# Substitutions in an antibody Fv against a tetratricopeptide repeat protein

The target is a tetratricopeptide repeat-containing protein from *Candidatus* Chrysopegis kryptomonas.

Target sequence: MPKEAVKIFEKIYETYPNTKEGMNSLFMLGFIHANELNDYKKAKIYYQKFIEKYPNSELATSAKFELENLGKEPEKIIQR

Starting Fv, numbered sequentially along each chain: VH: QVQLVQSGAEVKKPGASVKVSCKASGYNVPVAIIHWVRQAPGQGLEWIGKIFRYFGITHFNQKFEDRATLTVDRSTSTVYMELSSLRSEDTAVYYCAKQYRRYLDYWGQGTTVTVSS VL: DIQMTQSPSSLSASVGDRVTITCRTSGNVYKDIAWYQQKPGKAPKLLIYNAANLRDAVPSRFSGSGSGTDYTLTISSLQPEDFATYYCQHLHNGRITFGGGTKVEIK

Predicted starting complex, target first:
Amino acid sequence: MPKEAVKIFEKIYETYPNTKEGMNSLFMLGFIHANELNDYKKAKIYYQKFIEKYPNSELATSAKFELENLGKEPEKIIQR
Amino acid sequence: QVQLVQSGAEVKKPGASVKVSCKASGYNVPVAIIHWVRQAPGQGLEWIGKIFRYFGITHFNQKFEDRATLTVDRSTSTVYMELSSLRSEDTAVYYCAKQYRRYLDYWGQGTTVTVSS
Amino acid sequence: DIQMTQSPSSLSASVGDRVTITCRTSGNVYKDIAWYQQKPGKAPKLLIYNAANLRDAVPSRFSGSGSGTDYTLTISSLQPEDFATYYCQHLHNGRITFGGGTKVEIK
Repeated sequence: MPKEAVKIFEKIYETYPNTKEGMNSLFMLGFIHANELNDYKKAKIYYQKFIEKYPNSELATSAKFELENLGKEPEKIIQR
Repeated sequence: QVQLVQSGAEVKKPGASVKVSCKASGYNVPVAIIHWVRQAPGQGLEWIGKIFRYFGITHFNQKFEDRATLTVDRSTSTVYMELSSLRSEDTAVYYCAKQYRRYLDYWGQGTTVTVSS
Repeated sequence: DIQMTQSPSSLSASVGDRVTITCRTSGNVYKDIAWYQQKPGKAPKLLIYNAANLRDAVPSRFSGSGSGTDYTLTISSLQPEDFATYYCQHLHNGRITFGGGTKVEIK
């Protein structure tokens, strides 16, 4: 139920943005849109917001990696 | 190179439980979806469920929902699949596999589970 | 959920033959089909994603095509290492469904 999961994660992020749960929820919004919902436009928006909001978090490098590789074929993924 | 390494073969009696591990090595894949798929002798692939490795969120095939548990140890990048109340028909090779977008790009080597009295 | 029907369930062929395997879906999957090769005693290996895109290092004799509910995997000139079981796959509402498999045997 990816669309139901999105609603839950949006609520957690909007309600508790200054918590680890809020941070994790925003990352999950990008991740679900990219991998479950095949919606790269929304995934990009969520990952950009994540990087802006949580630039020093433990997930920031992962969000940048995901953003750089949105829509790329698996053979074209560049690891840095 | 991404590599998924699974724990060794198991022999169990009916009614017991089995816990199979799947550890990523070779690459940093901190956030990933890991699937579990089994294959009974001479049969096709059967999806069991998945876990979001970093977050611990799970989703199951309804057939296994009452008996399967997926967990993660983030410190070791290891995912565990536990199947309880084993029956002889649970005899199979159990695979873990990593999702990329909408398909499974890397698979573990498989773990044979034999359930016999 | 989306049901996946593979045909044939098995076939026998000679080296050099052209082999075609089909995967029929119960609803439109919009080319979200992957194909896997599995040799005896080994894990499945991803060959083709998005219906027609070959993964790196997959020989060019493999190709995929299709749209809507009808998809095919073709091996243009069968080689000895191609004798294996092939599976199609789709992801729908977060759930993975595999086709029943097609075993390609040496004649």

All structures and binding outcomes here are computed, and none are measured.

## 1. Heavy Tyr100 to His

In CDR-H3, heavy Tyr100 hydrogen-bonds to the target's Lys72 backbone and rests against its Pro74 and Ile77. When histidine is introduced, predicted binding is essentially unchanged, so the starting design remains the running best.

His100 keeps the packing but loses the bond, while heavy Asn28 gains one to the target's Arg80 backbone. The Lys72 bond may be dispensable or compensated for.

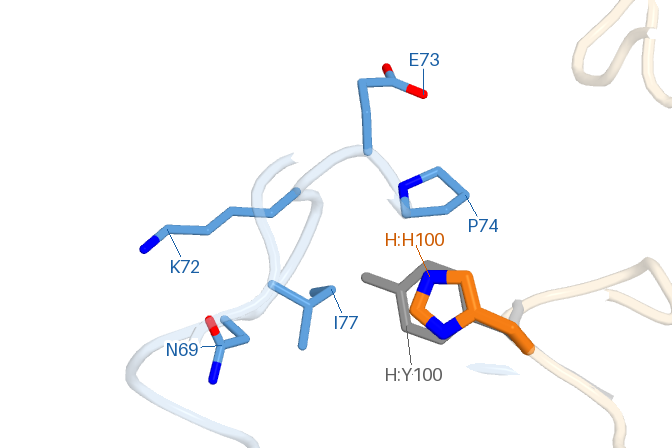
Heavy Tyr100 (gray) to His (orange), with target Lys72, Pro74 and Ile77 in blue. The close-ups each come from a single predicted structure, whose polar contacts are dashed; the text goes by what most predictions agree on, which may be fewer bonds.

## 2. Light Arg55 to Ser

Light Arg55, in CDR-L2, lies against target Glu75. The bottom line is that predicted binding is unaffected, and arginine stays. Serine makes no lasting contact, suggesting that this interaction contributes little.

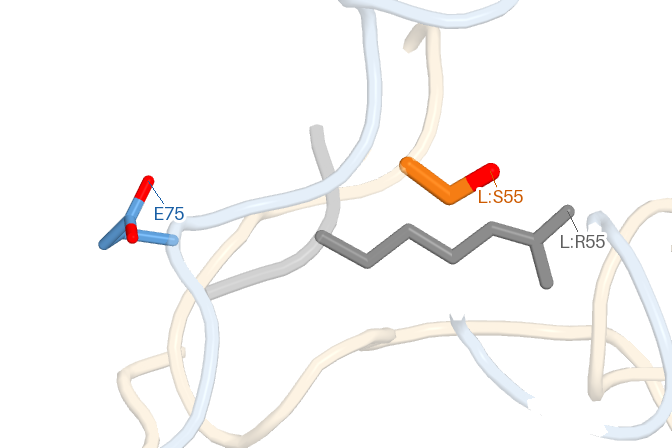
Light Arg55 to Ser, with target Glu75.

## 3. Heavy Val31 to Pro and Ala32 to Ile

In CDR-H1, heavy Val31 sits against target Phe27 and Phe31, while heavy Ala32 grazes the latter. In a word, the prediction is worse, and the pair is dropped.

The complex cannot be modelled reliably. Proline's rigidity or isoleucine's bulk could distort the loop, but their effects are not separated.

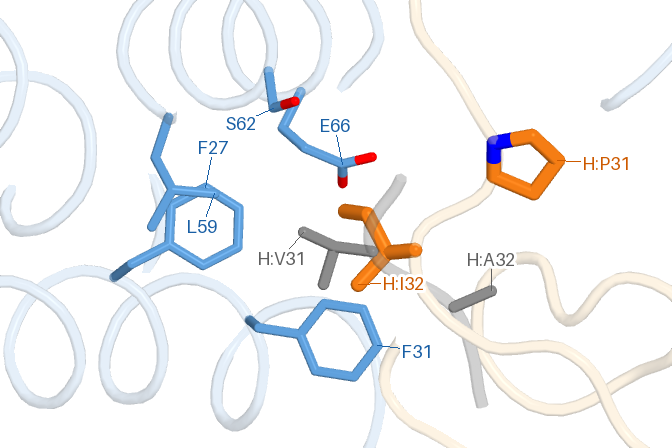
Heavy Val31 to Pro and Ala32 to Ile, with target Phe27 and Phe31.

## 4. Heavy Val31 to Asn

Here heavy Val31, the partner of target Phe27 and Phe31, changes alone. By the model's reckoning, this variant binds far more weakly than the running best. Its placement is uncertain, but a polar amide probably suits those aromatic rings less than valine, which stays.

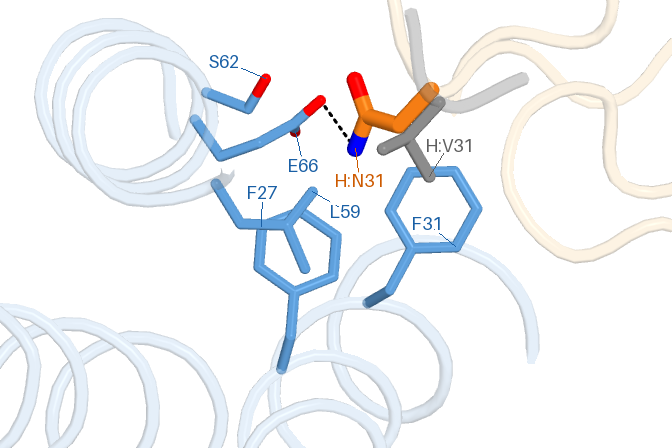
Heavy Val31 to Asn, with target Phe27 and Phe31.

## 5. Heavy Arg101 to Val

From CDR-H3, heavy Arg101 forms a salt bridge with target Glu66, leans on target Tyr40, and hydrogen-bonds to target Asn35 and the Asn69 backbone. The valine variant's affinity is estimated to be far lower than that of the running best.

No dependable arrangement emerges. Short, nonpolar valine presumably cannot sustain this polar network, and arginine is retained.

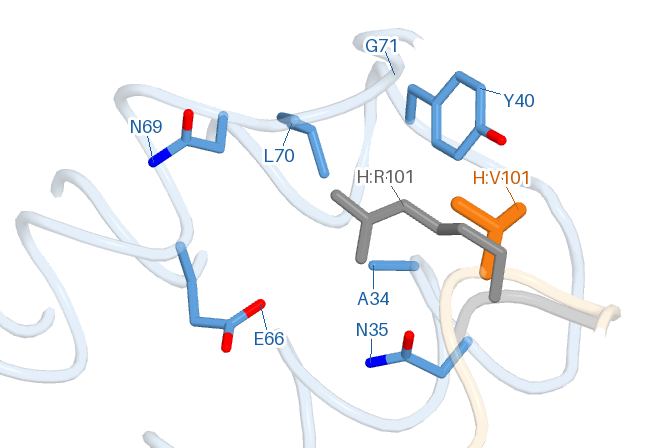
Heavy Arg101 to Val, with target Asn35, Tyr40, Glu66 and Asn69.

## 6. Heavy Phe55 to Tyr and Tyr103 to Ser

Heavy Phe55, in CDR-H2, nestles among target Asn24, Phe27, Met28 and Leu59. Heavy Tyr103, in CDR-H3, meets target Pro74. When both substitutions enter the running best, predicted binding weakens, so neither is kept.

The new contacts are unresolved. The cost could come from adding a hydroxyl to a largely nonpolar patch, removing the ring at heavy 103, or both.

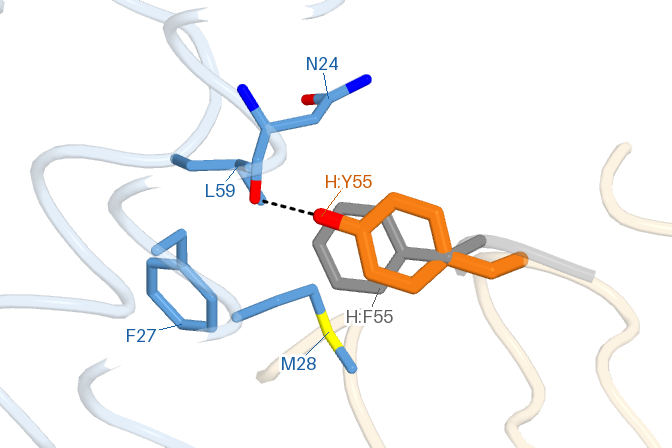
Heavy Phe55 to Tyr, with target Asn24, Phe27, Met28 and Leu59.

## 7. Heavy Tyr54 to Ser and Arg101 to Lys

Heavy Tyr54, in CDR-H2, hydrogen-bonds to target Glu58 and touches target Leu59, while heavy Arg101 links target Asn35, Tyr40, Glu66 and Asn69. The upshot is much poorer predicted binding, and both originals stay.

The model cannot settle on a complex. Lysine preserves charge but lacks arginine's flat, branched hydrogen-bonding group, and serine lacks tyrosine's reach. Either loss might matter.

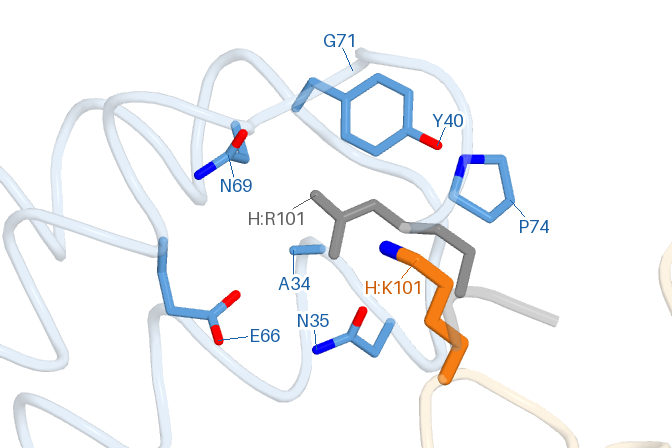
Heavy Arg101 to Lys, with target Asn35, Tyr40, Glu66 and Asn69.

## 8. Heavy Phe52 to Glu

Heavy Phe52, in CDR-H2, presses against target Met28 and Phe31. Summed up in a word, the computed outcome is worse, so the substitution is discarded.

Glu52 finds no stable partner. Heavy Gln99 loses its bond to the target's Asn35 backbone, although heavy Val31 now reaches target Ser62. A carboxylate is probably a poor replacement for a ring on this hydrophobic surface.

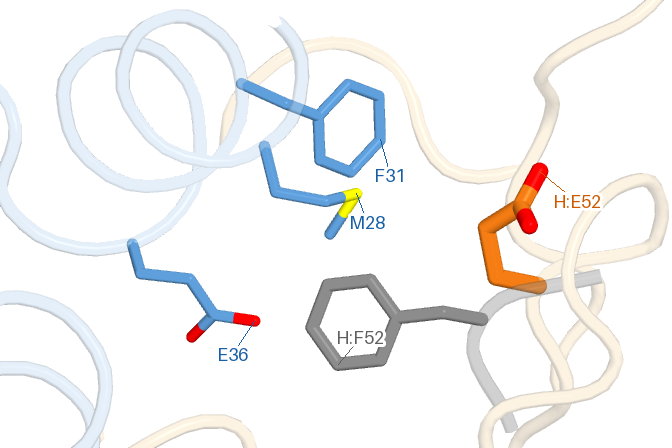
Heavy Phe52 to Glu, with target Met28, Phe31 and Glu36.

## 9. Heavy Phe52 to Arg and light Asp56 to Ile

Heavy Phe52 covers target Met28 and Phe31, while light Asp56, in CDR-L2, touches the similarly charged target Glu75. The model rates this variant a far weaker binder than the running best, which stands.

There is no trustworthy geometry to inspect. Losing the ring may outweigh any relief of charge repulsion, but the light-chain substitution's own effect is unknown.

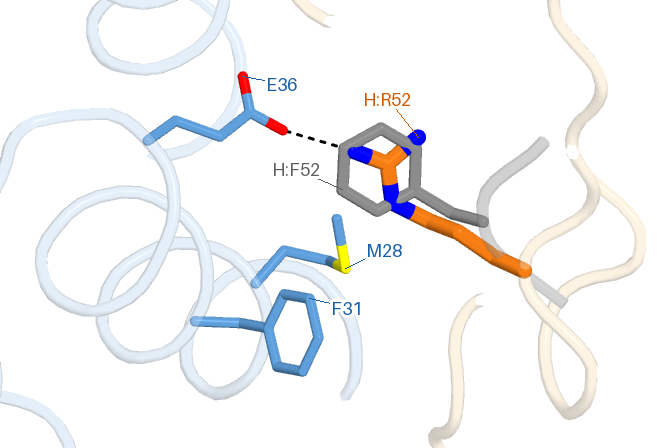
Heavy Phe52 to Arg, with target Met28, Phe31 and Glu36.

## 10. Heavy Val31 to Glu and Tyr100 to Trp

Heavy Val31 contacts target Phe27 and Phe31, and heavy Tyr100 contacts target Lys72, Pro74 and Ile77. Estimated affinity falls below that of the running best, and the pair is set aside.

Glu31 still meets both rings, while Trp100 keeps the Lys72 bond and shifts from target Ile77 toward Glu73. Despite some new contacts elsewhere, heavy Arg101 loses its salt bridge to target Glu66 and backbone-mediated bonds with target Asn35 and Asn69. That disruption, from either substitution, may explain the decline.

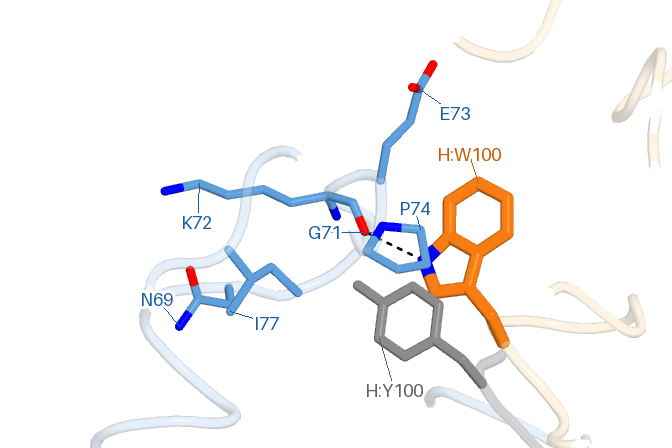
Heavy Tyr100 to Trp, with target Lys72, Glu73, Pro74 and Ile77.

## 11. Heavy Gln99 to Arg

Heavy Gln99, in CDR-H3, hydrogen-bonds to the target's Asn35 backbone. When arginine takes its place, predicted binding improves, and this variant becomes the running best.

Arg99 forms a salt bridge with target Glu36, which also pairs with heavy Lys50. Added positive charge beside this carboxylate likely accounts for the gain.

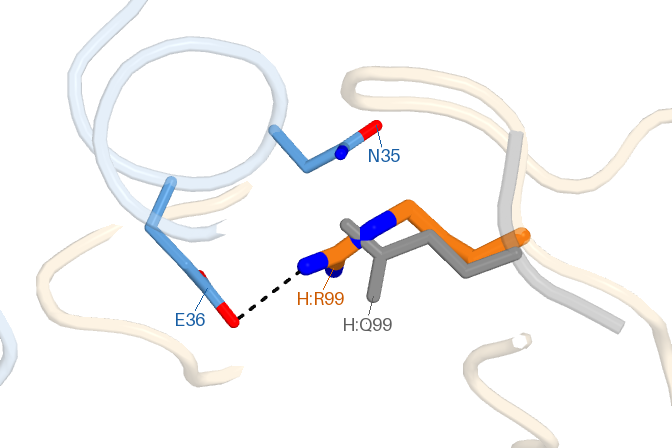
Heavy Gln99 to Arg, with target Asn35 and Glu36.

## 12. Heavy Phe52 to Asp and Phe55 to Gln

Together, these CDR-H2 rings cover target Asn24, Phe27, Met28, Phe31 and Leu59. The bottom line is much poorer predicted binding than the Arg99 design, so neither substitution carries forward.

The Fv cannot be placed with confidence, plausibly because polar side chains leave this hydrophobic patch without suitable partners.

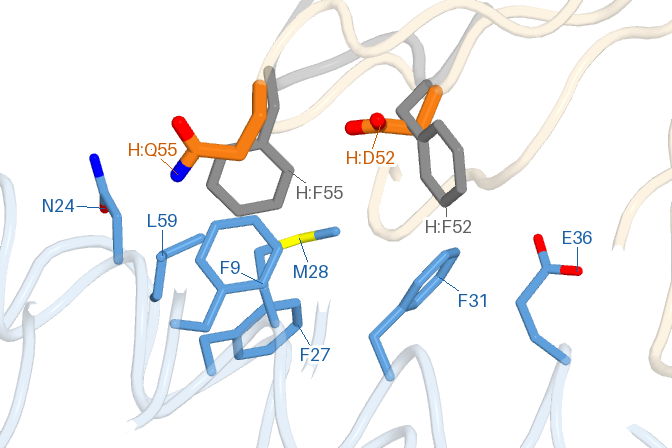
Heavy Phe52 to Asp and Phe55 to Gln, with target Phe27, Met28, Phe31 and Leu59.

## 13. Heavy Phe52 to Tyr and Tyr103 to Ile

In the running best, heavy Phe52 rests on target Met28 and Phe31, and heavy Tyr103 only brushes target Pro74. The one-word prediction is better, and both substitutions join Arg99 in the new running best.

Tyr52 preserves the packing and adds a hydrogen bond to target Glu36, while Ile103 remains marginal. The added hydroxyl is a plausible explanation, though neither substitution is tested alone.

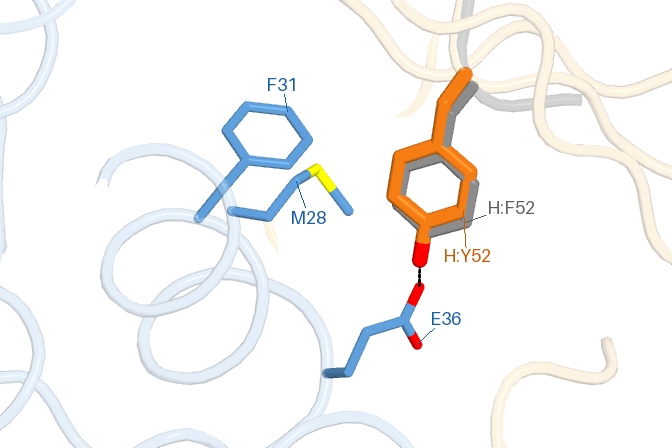
Heavy Phe52 to Tyr, with target Met28, Phe31 and Glu36.

## 14. Light Leu91 to Tyr and Asn93 to Asp

In CDR-L3, light Leu91 skims target Asn35 and Glu36, and light Asn93 just reaches target Met1 and Pro2. As modelled, this variant is a weaker binder than the running best and is not adopted.

Tyr91 packs against and hydrogen-bonds to target Glu36, and Asp93 bonds to the target's Met1 backbone. However, heavy Arg101 loses its backbone bond to target Asn35, and heavy Arg102 leaves target Asn38. These CDR-H3 losses may outweigh the gains.

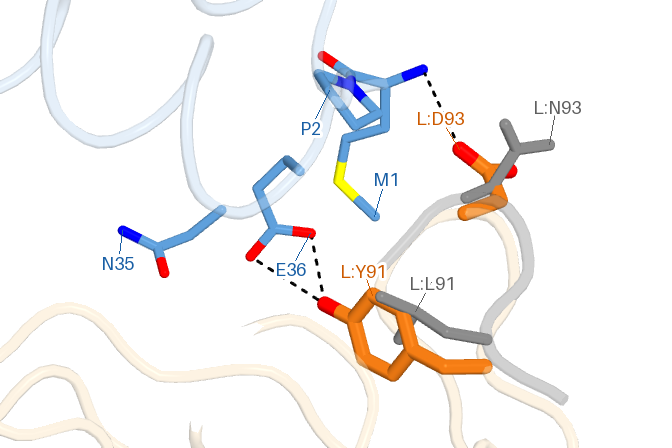
Light Leu91 to Tyr and Asn93 to Asp, with target Met1, Pro2, Asn35 and Glu36.

## 15. Light Leu91 to Tyr

Now light Leu91, at the fringe of target Asn35 and Glu36, changes alone. Affinity is estimated to be lower than that of the running best, so leucine stays.

Tyr91 again bonds to target Glu36, while heavy Arg101 loses its salt bridge to target Glu66 and heavy Arg102 again leaves target Asn38. Tyrosine alone is enough to cause a predicted loss, perhaps by crowding CDR-H3.

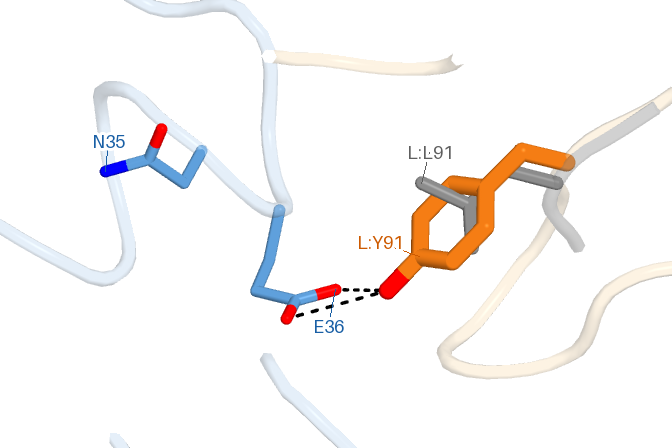
Light Leu91 to Tyr, with target Asn35 and Glu36.

## 16. Heavy Tyr52 to Lys

Heavy Tyr52 lies against target Met28 and Phe31 and hydrogen-bonds to target Glu36. When lysine is introduced, predicted binding weakens greatly, and tyrosine is kept.

Lys52 still touches the hydrophobic pair but makes no bond to Glu36. Heavy Arg101 and Arg102 also lose their packing against target Tyr40 and Asn38, respectively. Since both glutamate and lysine fare poorly here, the position appears to need a ring more than a charge.

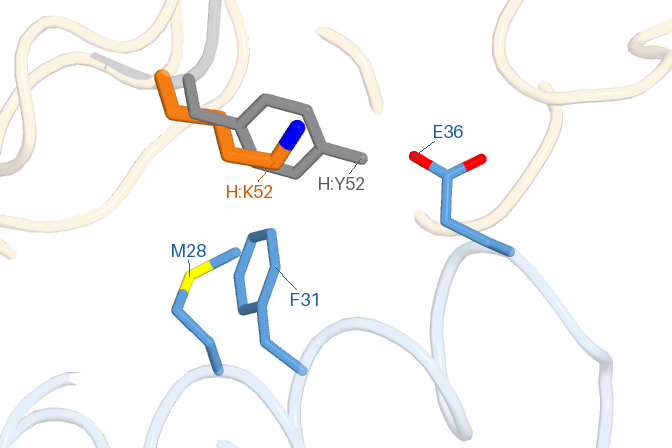
Heavy Tyr52 to Lys, with target Met28, Phe31 and Glu36.

## The resulting design

The overall best is variant 13, carrying heavy Phe52 to Tyr, Gln99 to Arg and Tyr103 to Ile. It is predicted to bind far better than the starting design, with moderate confidence in the modelled interface.

Final sequence: VH: QVQLVQSGAEVKKPGASVKVSCKASGYNVPVAIIHWVRQAPGQGLEWIGKIYRYFGITHFNQKFEDRATLTVDRSTSTVYMELSSLRSEDTAVYYCAKRYRRILDYWGQGTTVTVSS VL: DIQMTQSPSSLSASVGDRVTITCRTSGNVYKDIAWYQQKPGKAPKLLIYNAANLRDAVPSRFSGSGSGTDYTLTISSLQPEDFATYYCQHLHNGRITFGGGTKVEIK

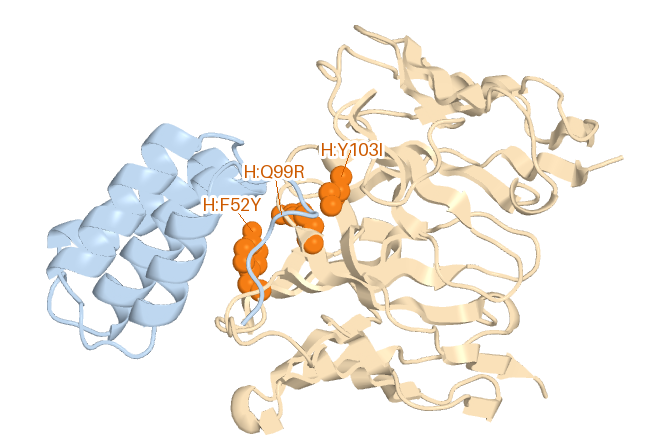
The final complex, with the target pale blue, the Fv pale orange and the substituted side chains as orange spheres.

## What this target wants

The predictions favor hydrophobic cover for the target's Phe27, Met28, Phe31 and Leu59, supplied by valine at heavy 31 and aromatic rings at heavy 52 and 55. The best design has phenylalanine at 55 and tyrosine at 52, where the hydroxyl reaches target Glu36.

They also favor arginine at heavy 99, facing target Glu36, and at heavy 101, linking target Asn35, Tyr40, Glu66 and Asn69. Heavy 100 tolerates histidine, heavy 103 accommodates isoleucine alongside Tyr52, and light 55 tolerates serine.

They disfavor charged side chains at heavy 52, asparagine at heavy 31, replacement of heavy Arg101, and bulky tyrosine at light 91. A new hydrogen bond is unlikely to help if it comes at the expense of the contacts made by heavy Arg101 and Arg102.